The binder covered a patch of β-strands and neighboring loops on a PilZ domain-containing protein from Desulfoluna. It was an antibody Fv, whose heavy and light chains are each numbered sequentially here rather than by an antibody convention. Every structure and outcome below was predicted by computer, and none was tested in the laboratory.

Target sequence: MEKRKHARFNSTNLLSYACVNAENTVVQQGMGKTLDVSEGGILLETHVPIDPSHRVQLDIGFRDDVVEMTGDVAYTRTGETGRSESGIRFGEHSEKDHEVLLKFIEGFQKV

Starting Fv: VH: EVQLVESGGGLVQPGGSLRLSCAASGFTFSDYWMHWVRQAPGKGLEWVASIYSSDGRTSYADSVKGRFTISADTSKNTAYLQMNSLRAEDTAVYYCARDILSVFYIALDYWGQGTLVTVSS VL: DIQMTQSPSSLSASVGDRVTITCRASQSIGNDVAWYQQKPGKAPKLLIYSASTLQSGVPSRFSGSRSGTDFTLTISSLQPEDFATYYCQQGYFSGGLRLTFGQGTKVEIK

Backbone model:
């Protein structure tokens, strides 16, 4: 069984996401809870399942800086709470955006 | 115990077809990306194809696209590689491998022992 | 189209030597690199994932590091059982999961 890293005790790690189709049309959006995050991706808990055929745009914030990270759904499953969990791997992004991501990760790991 | 067992290799003529199987045990097959990786005699590792059986997504190396088809049967915990229009350069040991994909890494943590495919006239 | 350029293609070393193998990714993509060891007639074995994390059961003389798009596998003190071929591997998503292996580095007894 794959060992999954579950959420740290940081319920304030809610973030905005949007799912886009092949035409770059937003087809779903909402707020999700970050269960785990790294330089390469994020494990996101949502009330509505994410369709793995869509790309996911996430608003990653640190203080007043917010960047949009885009990723692909690596996997999706029902979590222990009955809510949907999606493993999202980040795509290519700028060094500036990466710096904001690293700050977000640092803040998440302080828990 | 995680196990992957390949079968279906053999000798086949150019232009022929062969179907490989990868029987998996010891884990929930649909939770993982599964890969076929081949190694020609005396050569390095070459990725061939991947599948995520939960939603059916697949990927293929350019060298096999249009000729090979990866598939899975989750009720049998088995991945397949249908190889058509075989060429001499497809001669290799074919491994199946499990990707323990997570938000942190992509890695092949378990491999089968491989099955030999020889394409020769 | 992402390539992993692995060097050297072969090296000769003695027991006790420090051995360094490098891979360079052709682009800044995907995030992690895995390293594998393969002995003749055997399937590859995972050594390191996420560039620097040691797989369970792998001796601590193996280590990995990253600098930008350059990835390094180091064997701090080569042992007789370490004579093998080593491969790096990277993966990324493009409609599905895709993998790329380096060409391999054969570590031989001097």
């Amino acid at each position: 069984m794959e060992k999954r890293k579950h959420a740290r005790f940081n319920s304030t790690n809610l973030l905005s996401y949007a799912c886009v189709n092949a035409e770059n049309t937003v087809v779903q959006q909402g707020m999700g809870k970050t269960l785990d995050v790294s330089e390469g991706g994020i494990l996101l808990e949502t009330h509505v399942p994410i369709d793995p055929s869509h790309r996911v745009q996430l608003d990653i914030g640190f203080r007043d800086d917010v960047v949009e990270m885009t990723g692909d759904v690596a996997y999706t499953r029902t979590g222990e709470t009955g809510r949907s969990e999606s493993g999202i791997r980040f795509g290519e992004h700028s060094e500036k955006d990466h710096e904001v991501l690293l700050k977000f990760i640092e803040g998440f790991q302080k828990v | 115990e995680v196990q992957l067992v390949e079968s279906g290799g053999g000798l086949v003529q150019p232009g022929g077809s062969l179907r490989l199987s990868c029987a998996a045990s010891g884990f929930t097959f649909s939770d993982y990306w599964m890969h076929w990786v081949r190694q020609a005699p005396g050569k390095g590792l070459e990725w061939v194809a991947s599948i995520y059986s939960s939603d059916g997504r697949t990927s293929y190396a350019d060298s096999v696209k249009g000729r090979f088809t990866i598939s899975a049967d989750t009720s049998k915990n088995t991945a397949y590689l249908q190889m058509n229009s075989l060429r001499a350069e497809d001669t290799a040991v074919y491994y199946c491998a499990r990707d323990i994909l997570s938000v942190f890494y992509i890695a092949l943590d378990y491999w089968g022992q491989g099955t030999l495919v020889t394409v020769s006239s | 189209d992402i390539q992993m350029t692995q060097s050297p293609s072969s090296l000769s070393a003695s027991v006790g030597d420090r051995v360094t193998i490098t891979c360079r990714a052709s682009q800044s993509i995907g995030n992690d690199v895995a390293w594998y060891q393969q002995k003749p007639g055997k399937a590859p074995k995972l050594l390191i994932y996420s560039a620097s994390t040691l797989q369970s059961g792998v001796p601590s003389r193996f280590s990995g590091s990253r600098s930008g798009t350059d990835f390094t596998l180091t064997i701090s003190s080569l042992q007789p059982e370490d004579f093998a071929t080593y491969y790096c591997q990277q993966g990324y998503f493009s409609g599905g999961l895709r993998l790329t292996f380096g060409q391999g580095t054969k570590v031989e007894i001097k």

The first design carried heavy-chain Y52→A/L101→P. Y52, in CDR-H2, had rested against target Y75, while L101, in CDR-H3, had no stable contact. The pair was far inferior to the starting Fv by the score, and no reliable binding pose emerged. Alanine removed an aromatic contact and proline may have distorted the loop; either could have been responsible.

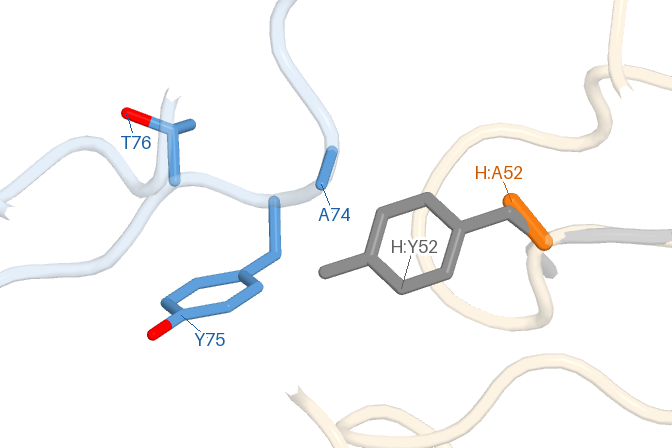
Heavy-chain Y52→A, overlaid on the earlier pose near target A74, Y75 and T76, with the old side chain gray, the new one orange and target residues blue. In every panel, a dashed line is a polar contact in that particular model; the discussion ignores those that don't recur across predictions.

Heavy-chain Y32→R was combined with light-chain D32→E. The CDR-H1 tyrosine had no consistent partner, whereas the CDR-L1 aspartate formed a salt bridge with target R89. The score was essentially unchanged, and the starting Fv was retained. The new arginine found no partner either, and glutamate preserved the salt bridge, suggesting that either acid could reach R89.

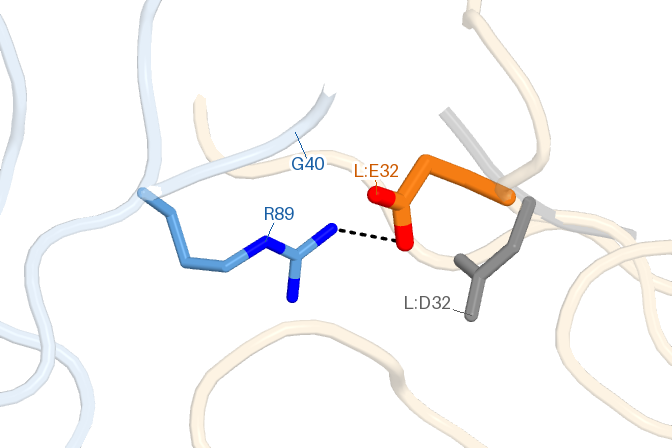
Light-chain D32→E with target G40 and R89.

Heavy-chain Y52→G/D55→K altered CDR-H2, where Y52 met target Y75 and D55 lay against target P52. This design underperformed badly in silico and could not be placed with confidence. Losing the ring again was a plausible cause, although the charge reversal at 55 could also have contributed.

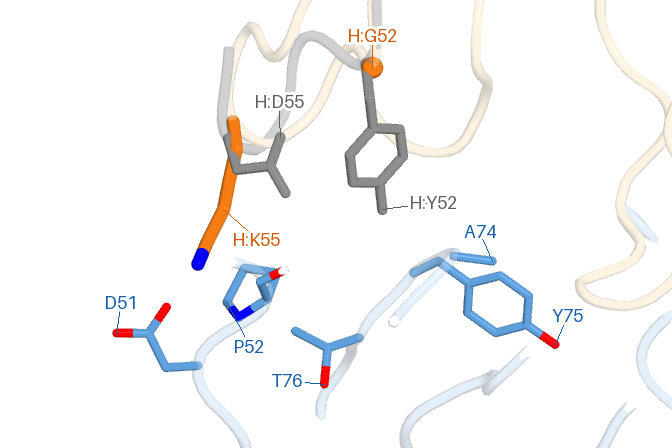
Heavy-chain Y52→G/D55→K, overlaid on the earlier pose near target P52, Y75 and T76.

In light-chain S28→G/F93→L, the serine had only grazed target E92, but the CDR-L3 phenylalanine had lain across target D72, A74 and R89. The mutations were predicted to impair binding severely, leaving the pose uncertain. Leucine is hydrophobic but lacks a flat ring face, which may have mattered more than the loss of the peripheral serine.

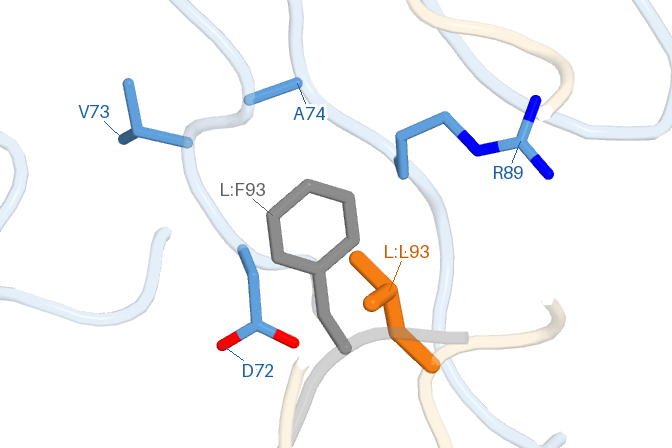
Light-chain F93→L, overlaid on the earlier pose near target D72, A74 and R89.

Heavy-chain V103→T changed a CDR-H3 residue that touched target G87 and hydrogen-bonded through its backbone to target R89. By the score, it was inferior to the starting Fv. Threonine contacted target I42 and G87 and hydrogen-bonded to target Y75, which heavy-chain L101 now also touched, but the bond to R89 disappeared. Since threonine and valine are similar in shape, the position appeared to prefer a nonpolar side chain.

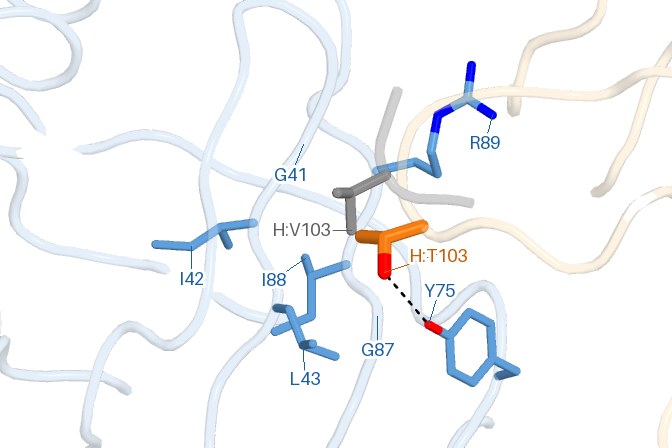
Heavy-chain V103→T with target I42, Y75, G87 and R89.

Heavy-chain Y32→H/F104→G replaced the noncontacting tyrosine and a CDR-H3 ring that leaned on target D36 and S38. The design outperformed the starting Fv in silico and became the best design so far. H32 made no lasting contact, but the G104 backbone hydrogen-bonded to target R89. Heavy-chain L101 reached target Y75, and heavy-chain V103 reached target D36. Removing the ring probably let the loop settle closer, although the two mutations were not tested separately.

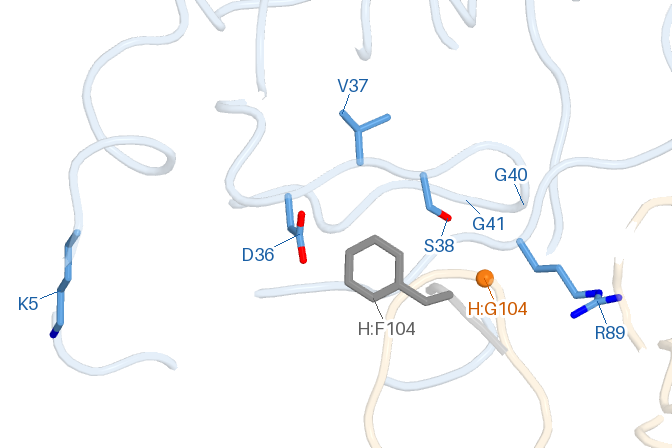
Heavy-chain F104→G with target D36, S38 and R89.

On this new background, heavy-chain Y52→M replaced a tyrosine that both contacted target Y75 and hydrogen-bonded to the backbone of target T76. The mutation was predicted to impair binding. Methionine still touched Y75 but made no bond to T76, and heavy-chain V103 lost contact with target L43. A flexible hydrophobic chain apparently supplied only part of what the ring and its hydroxyl had provided.

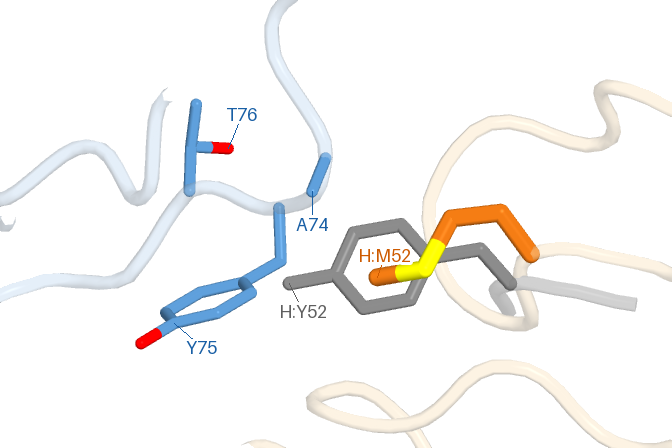
Heavy-chain Y52→M with target A74, Y75 and T76.

Heavy-chain Y52→V/R57→H changed the same tyrosine together with a CDR-H2 arginine that hydrogen-bonded to the backbone of target V73 and A74. The result was far inferior by the score, with no dependable pose. Both replacements were shorter and may have failed to reach the target strand, but their effects could not be separated.

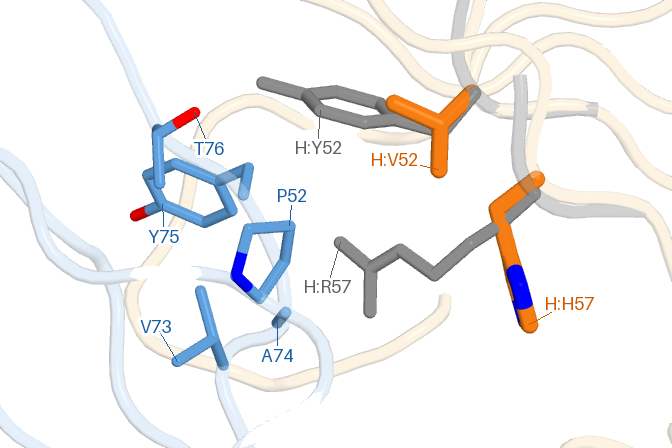
Heavy-chain Y52→V/R57→H, overlaid on the earlier pose near target V73, A74, Y75 and T76.

Heavy-chain S54→T, at a CDR-H2 position that brushed target T76, was paired with light-chain D32→N, at the salt bridge to target R89. This design underperformed the best design so far in silico. T54 remained marginal, N32 had no persistent contact, and heavy-chain G104 lost its backbone bond to R89. Asparagine has the shape of aspartate without the charge, so the missing salt bridge was the likelier cause.

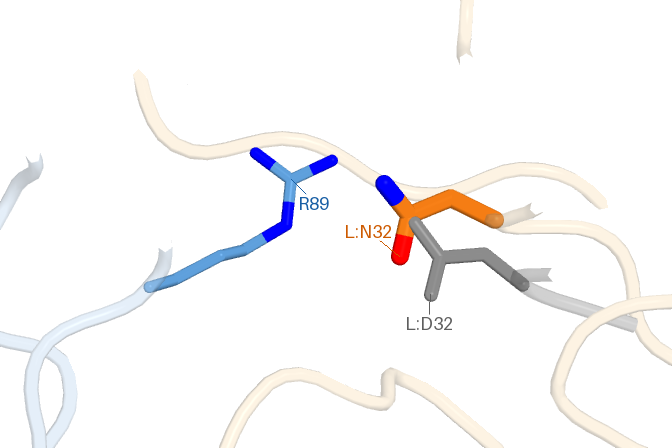
Light-chain D32→N with target R89.

Another design joined heavy-chain V103→Y with light-chain D32→Q. The valine now lay against target D36, V37, G41, I42 and L43, with a backbone hydrogen bond to target S38, and the aspartate still paired with target R89. Predicted binding was greatly impaired. Yet tyrosine spread as far as target Y75 and G87 and hydrogen-bonded to D36 and the V37 backbone, while glutamine hydrogen-bonded to R89. These added contacts did not explain the result; crowding at 103 or the lost charge at 32 may have outweighed them.

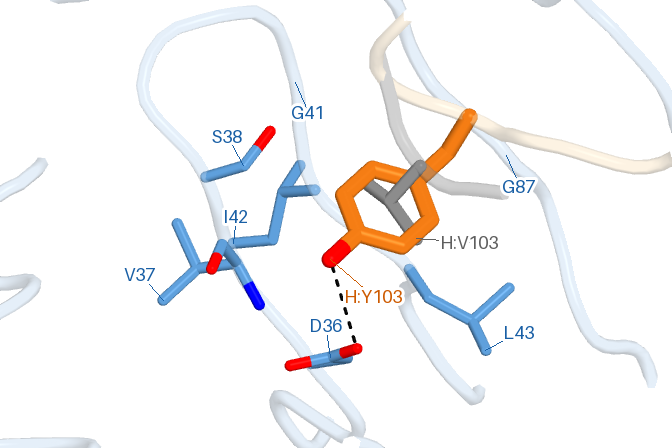
Heavy-chain V103→Y with target D36, V37, I42, L43 and G87.

Heavy-chain G104→T/Y105→F altered the glycine whose backbone bonded to target R89 and the adjacent tyrosine, which touched target S38. In silico, the pair underperformed by a wide margin. T104 contacted target V37 and S38 instead of R89, and F105 had no regular partner. Heavy-chain V103 shifted toward target G87, giving up target D36 and its bond to S38. A branched side chain at 104 may have displaced the loop, though the lost hydroxyl at 105 could also have mattered.

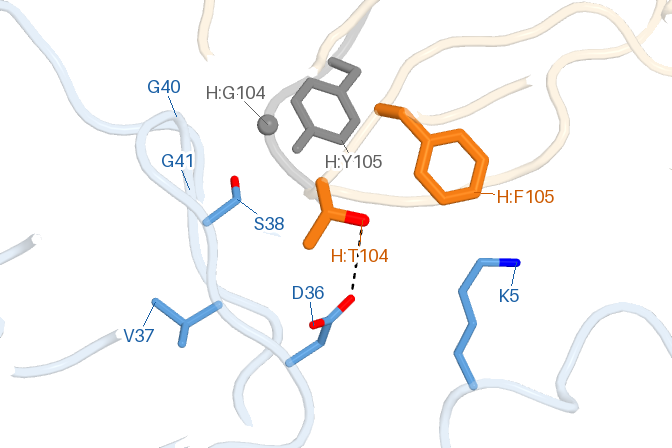
Heavy-chain G104→T/Y105→F with target D36, V37 and S38.

Heavy-chain R57→Y changed only the arginine that bonded to the backbone of target V73 and A74. It was far inferior by the score, and no credible pose was found. Arginine can donate hydrogen bonds to neighboring backbone carbonyls from the end of a long, flexible chain, an arrangement that tyrosine probably could not reproduce.

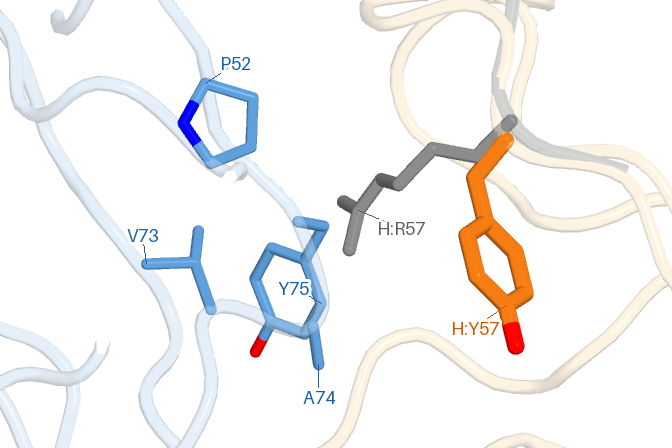
Heavy-chain R57→Y, overlaid on the earlier pose near target V73 and A74.

Heavy-chain I106→T replaced a CDR-H3 residue that by then made only glancing contact with target R89. The mutation was predicted to improve binding and was carried forward. Threonine hydrogen-bonded to R89, and the heavy-chain S102 backbone bonded to target Y75, although heavy-chain G104 lost its R89 bond and heavy-chain V103 left target L43. A small hydroxyl-bearing side chain seemed a better neighbor for the charged arginine than a hydrocarbon.

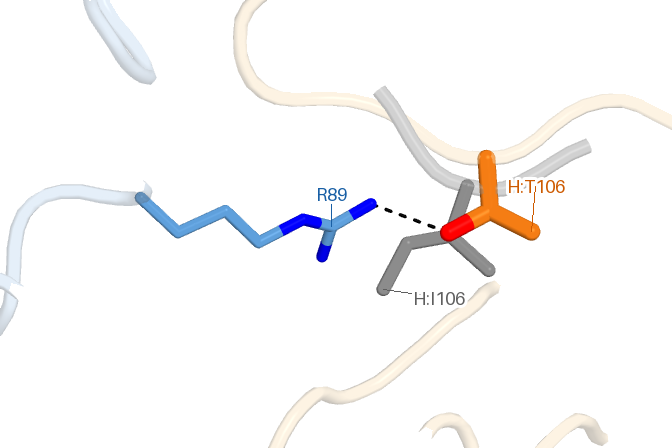
Heavy-chain I106→T with target R89.

Heavy-chain G104→R put a long side chain where glycine had skimmed target S38, G40, G41 and R89. The design fell far below the best design so far by the score. Arginine formed a salt bridge with target D36 and touched S38. Heavy-chain V103 regained target L43 but lost target D36 and V37, and heavy-chain S102 lost its bond to target Y75. As with phenylalanine and threonine, a side chain here appeared to interfere with the seating of the loop, even when it made an attractive contact itself.

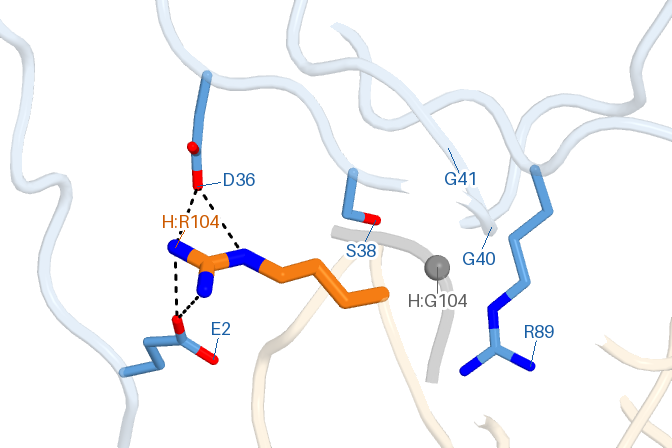
Heavy-chain G104→R with target D36, S38 and R89.

Heavy-chain L101→G was combined with light-chain V33→L. The leucine had rested on target Y75 and R77, while the CDR-L1 valine had no stable target contact. This design was superior by the score, and both mutations were kept. G101 scarcely reached Y75, and light-chain L33 still had no partner. However, heavy-chain W33 now contacted Y75, heavy-chain D99 hydrogen-bonded to it, and heavy-chain R57 met target P52. Heavy-chain S102 lost its Y75 bond, and heavy-chain V103 left target D36 and V37. Removing leucine may have opened room around Y75, though an indirect effect of the light-chain mutation remained possible.

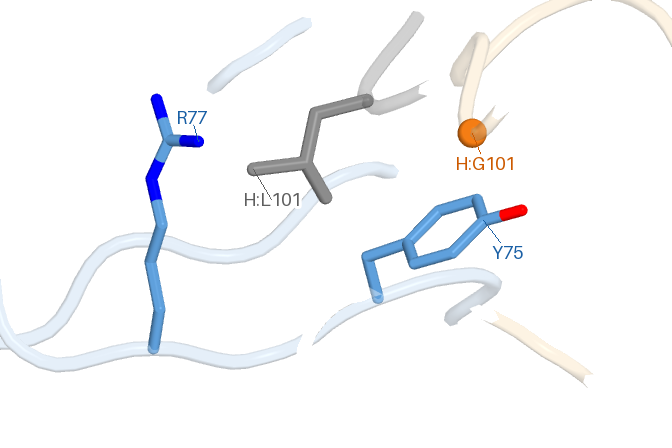
Heavy-chain L101→G with target Y75 and R77.

Heavy-chain D99→S and light-chain F93→S replaced, respectively, the CDR-H3 aspartate bonded to target Y75 and the ring covering target D72, A74 and R89. The design strongly underperformed in silico and had no well-defined pose. Serine was probably too small for either role, although neither mutation was isolated.

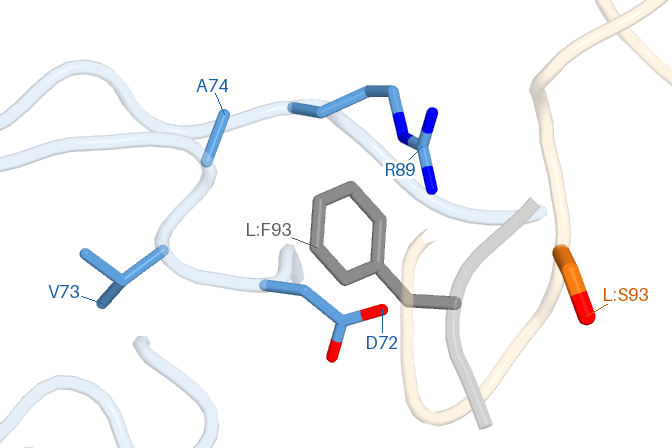
Light-chain F93→S, overlaid on the earlier pose near target D72, A74 and R89.

Heavy-chain D55→E lengthened the acidic side chain lying against target P52. It was predicted to impair binding substantially. Glutamate kept that contact and hydrogen-bonded to both the side chain and backbone of target T76, while heavy-chain V103 gained target I42 and L43. However, heavy-chain W33 and D99 lost their contacts with target Y75, and heavy-chain S102 lost a backbone bond to target R89. The extra reach may have shifted the Fv, trading central interactions for peripheral ones.

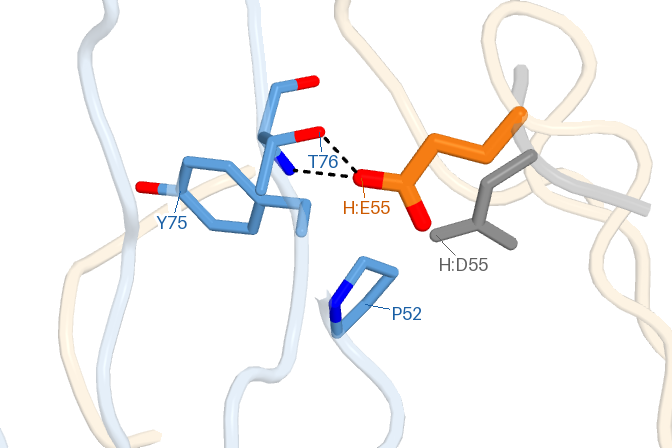
Heavy-chain D55→E with target P52, Y75 and T76.

The best design overall therefore carried heavy-chain Y32→H/L101→G/F104→G/I106→T and light-chain V33→L. It was far superior to the starting Fv by the score, and its interface was predicted with confidence.

Final Fv: VH: EVQLVESGGGLVQPGGSLRLSCAASGFTFSDHWMHWVRQAPGKGLEWVASIYSSDGRTSYADSVKGRFTISADTSKNTAYLQMNSLRAEDTAVYYCARDIGSVGYTALDYWGQGTLVTVSS VL: DIQMTQSPSSLSASVGDRVTITCRASQSIGNDLAWYQQKPGKAPKLLIYSASTLQSGVPSRFSGSRSGTDFTLTISSLQPEDFATYYCQQGYFSGGLRLTFGQGTKVEIK

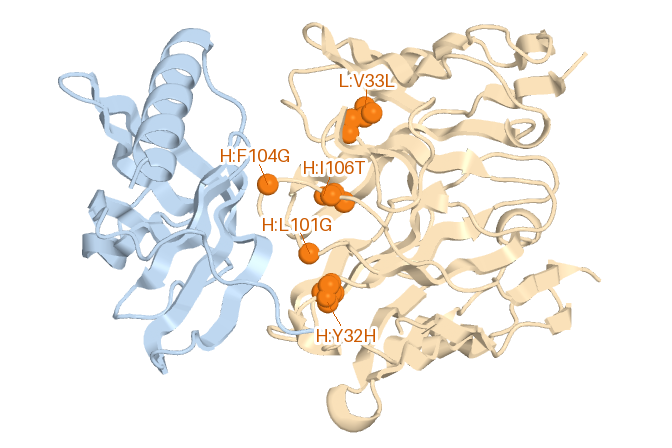
The whole final complex, with the target pale blue, the binder pale orange and side chains that differ from the start as orange spheres.

On this target, the predictions favored a binder organized around R89 and the V73–T76 strand. Target R89 was best served by an acid at light-chain 32, a small hydroxyl-bearing residue at heavy-chain 106 and hydrogen bonds from the backbone of heavy-chain S102, V103 and Y105. Light-chain F93 added an aromatic face across target D72, A74 and R89. Along the strand, heavy-chain W33 and Y52 supplied rings against target Y75, and heavy-chain D99 supplied a hydrogen bond. The strand's exposed backbone suited the donors on heavy-chain W33, Y52 and especially R57.

The predictions also favored a compact CDR-H3, with glycine at heavy-chain 104 and probably 101, and a small nonpolar valine at 103 against target G41, G87 and I88. They disfavored side chains at heavy-chain 104, a longer acid at heavy-chain 55, and replacement of heavy-chain Y52 or R57. Designs that neutralized light-chain 32 or removed the ring at light-chain 93 also fared worse, though always alongside another mutation. New contacts tended not to help when they came at the expense of those around target Y75 and R89.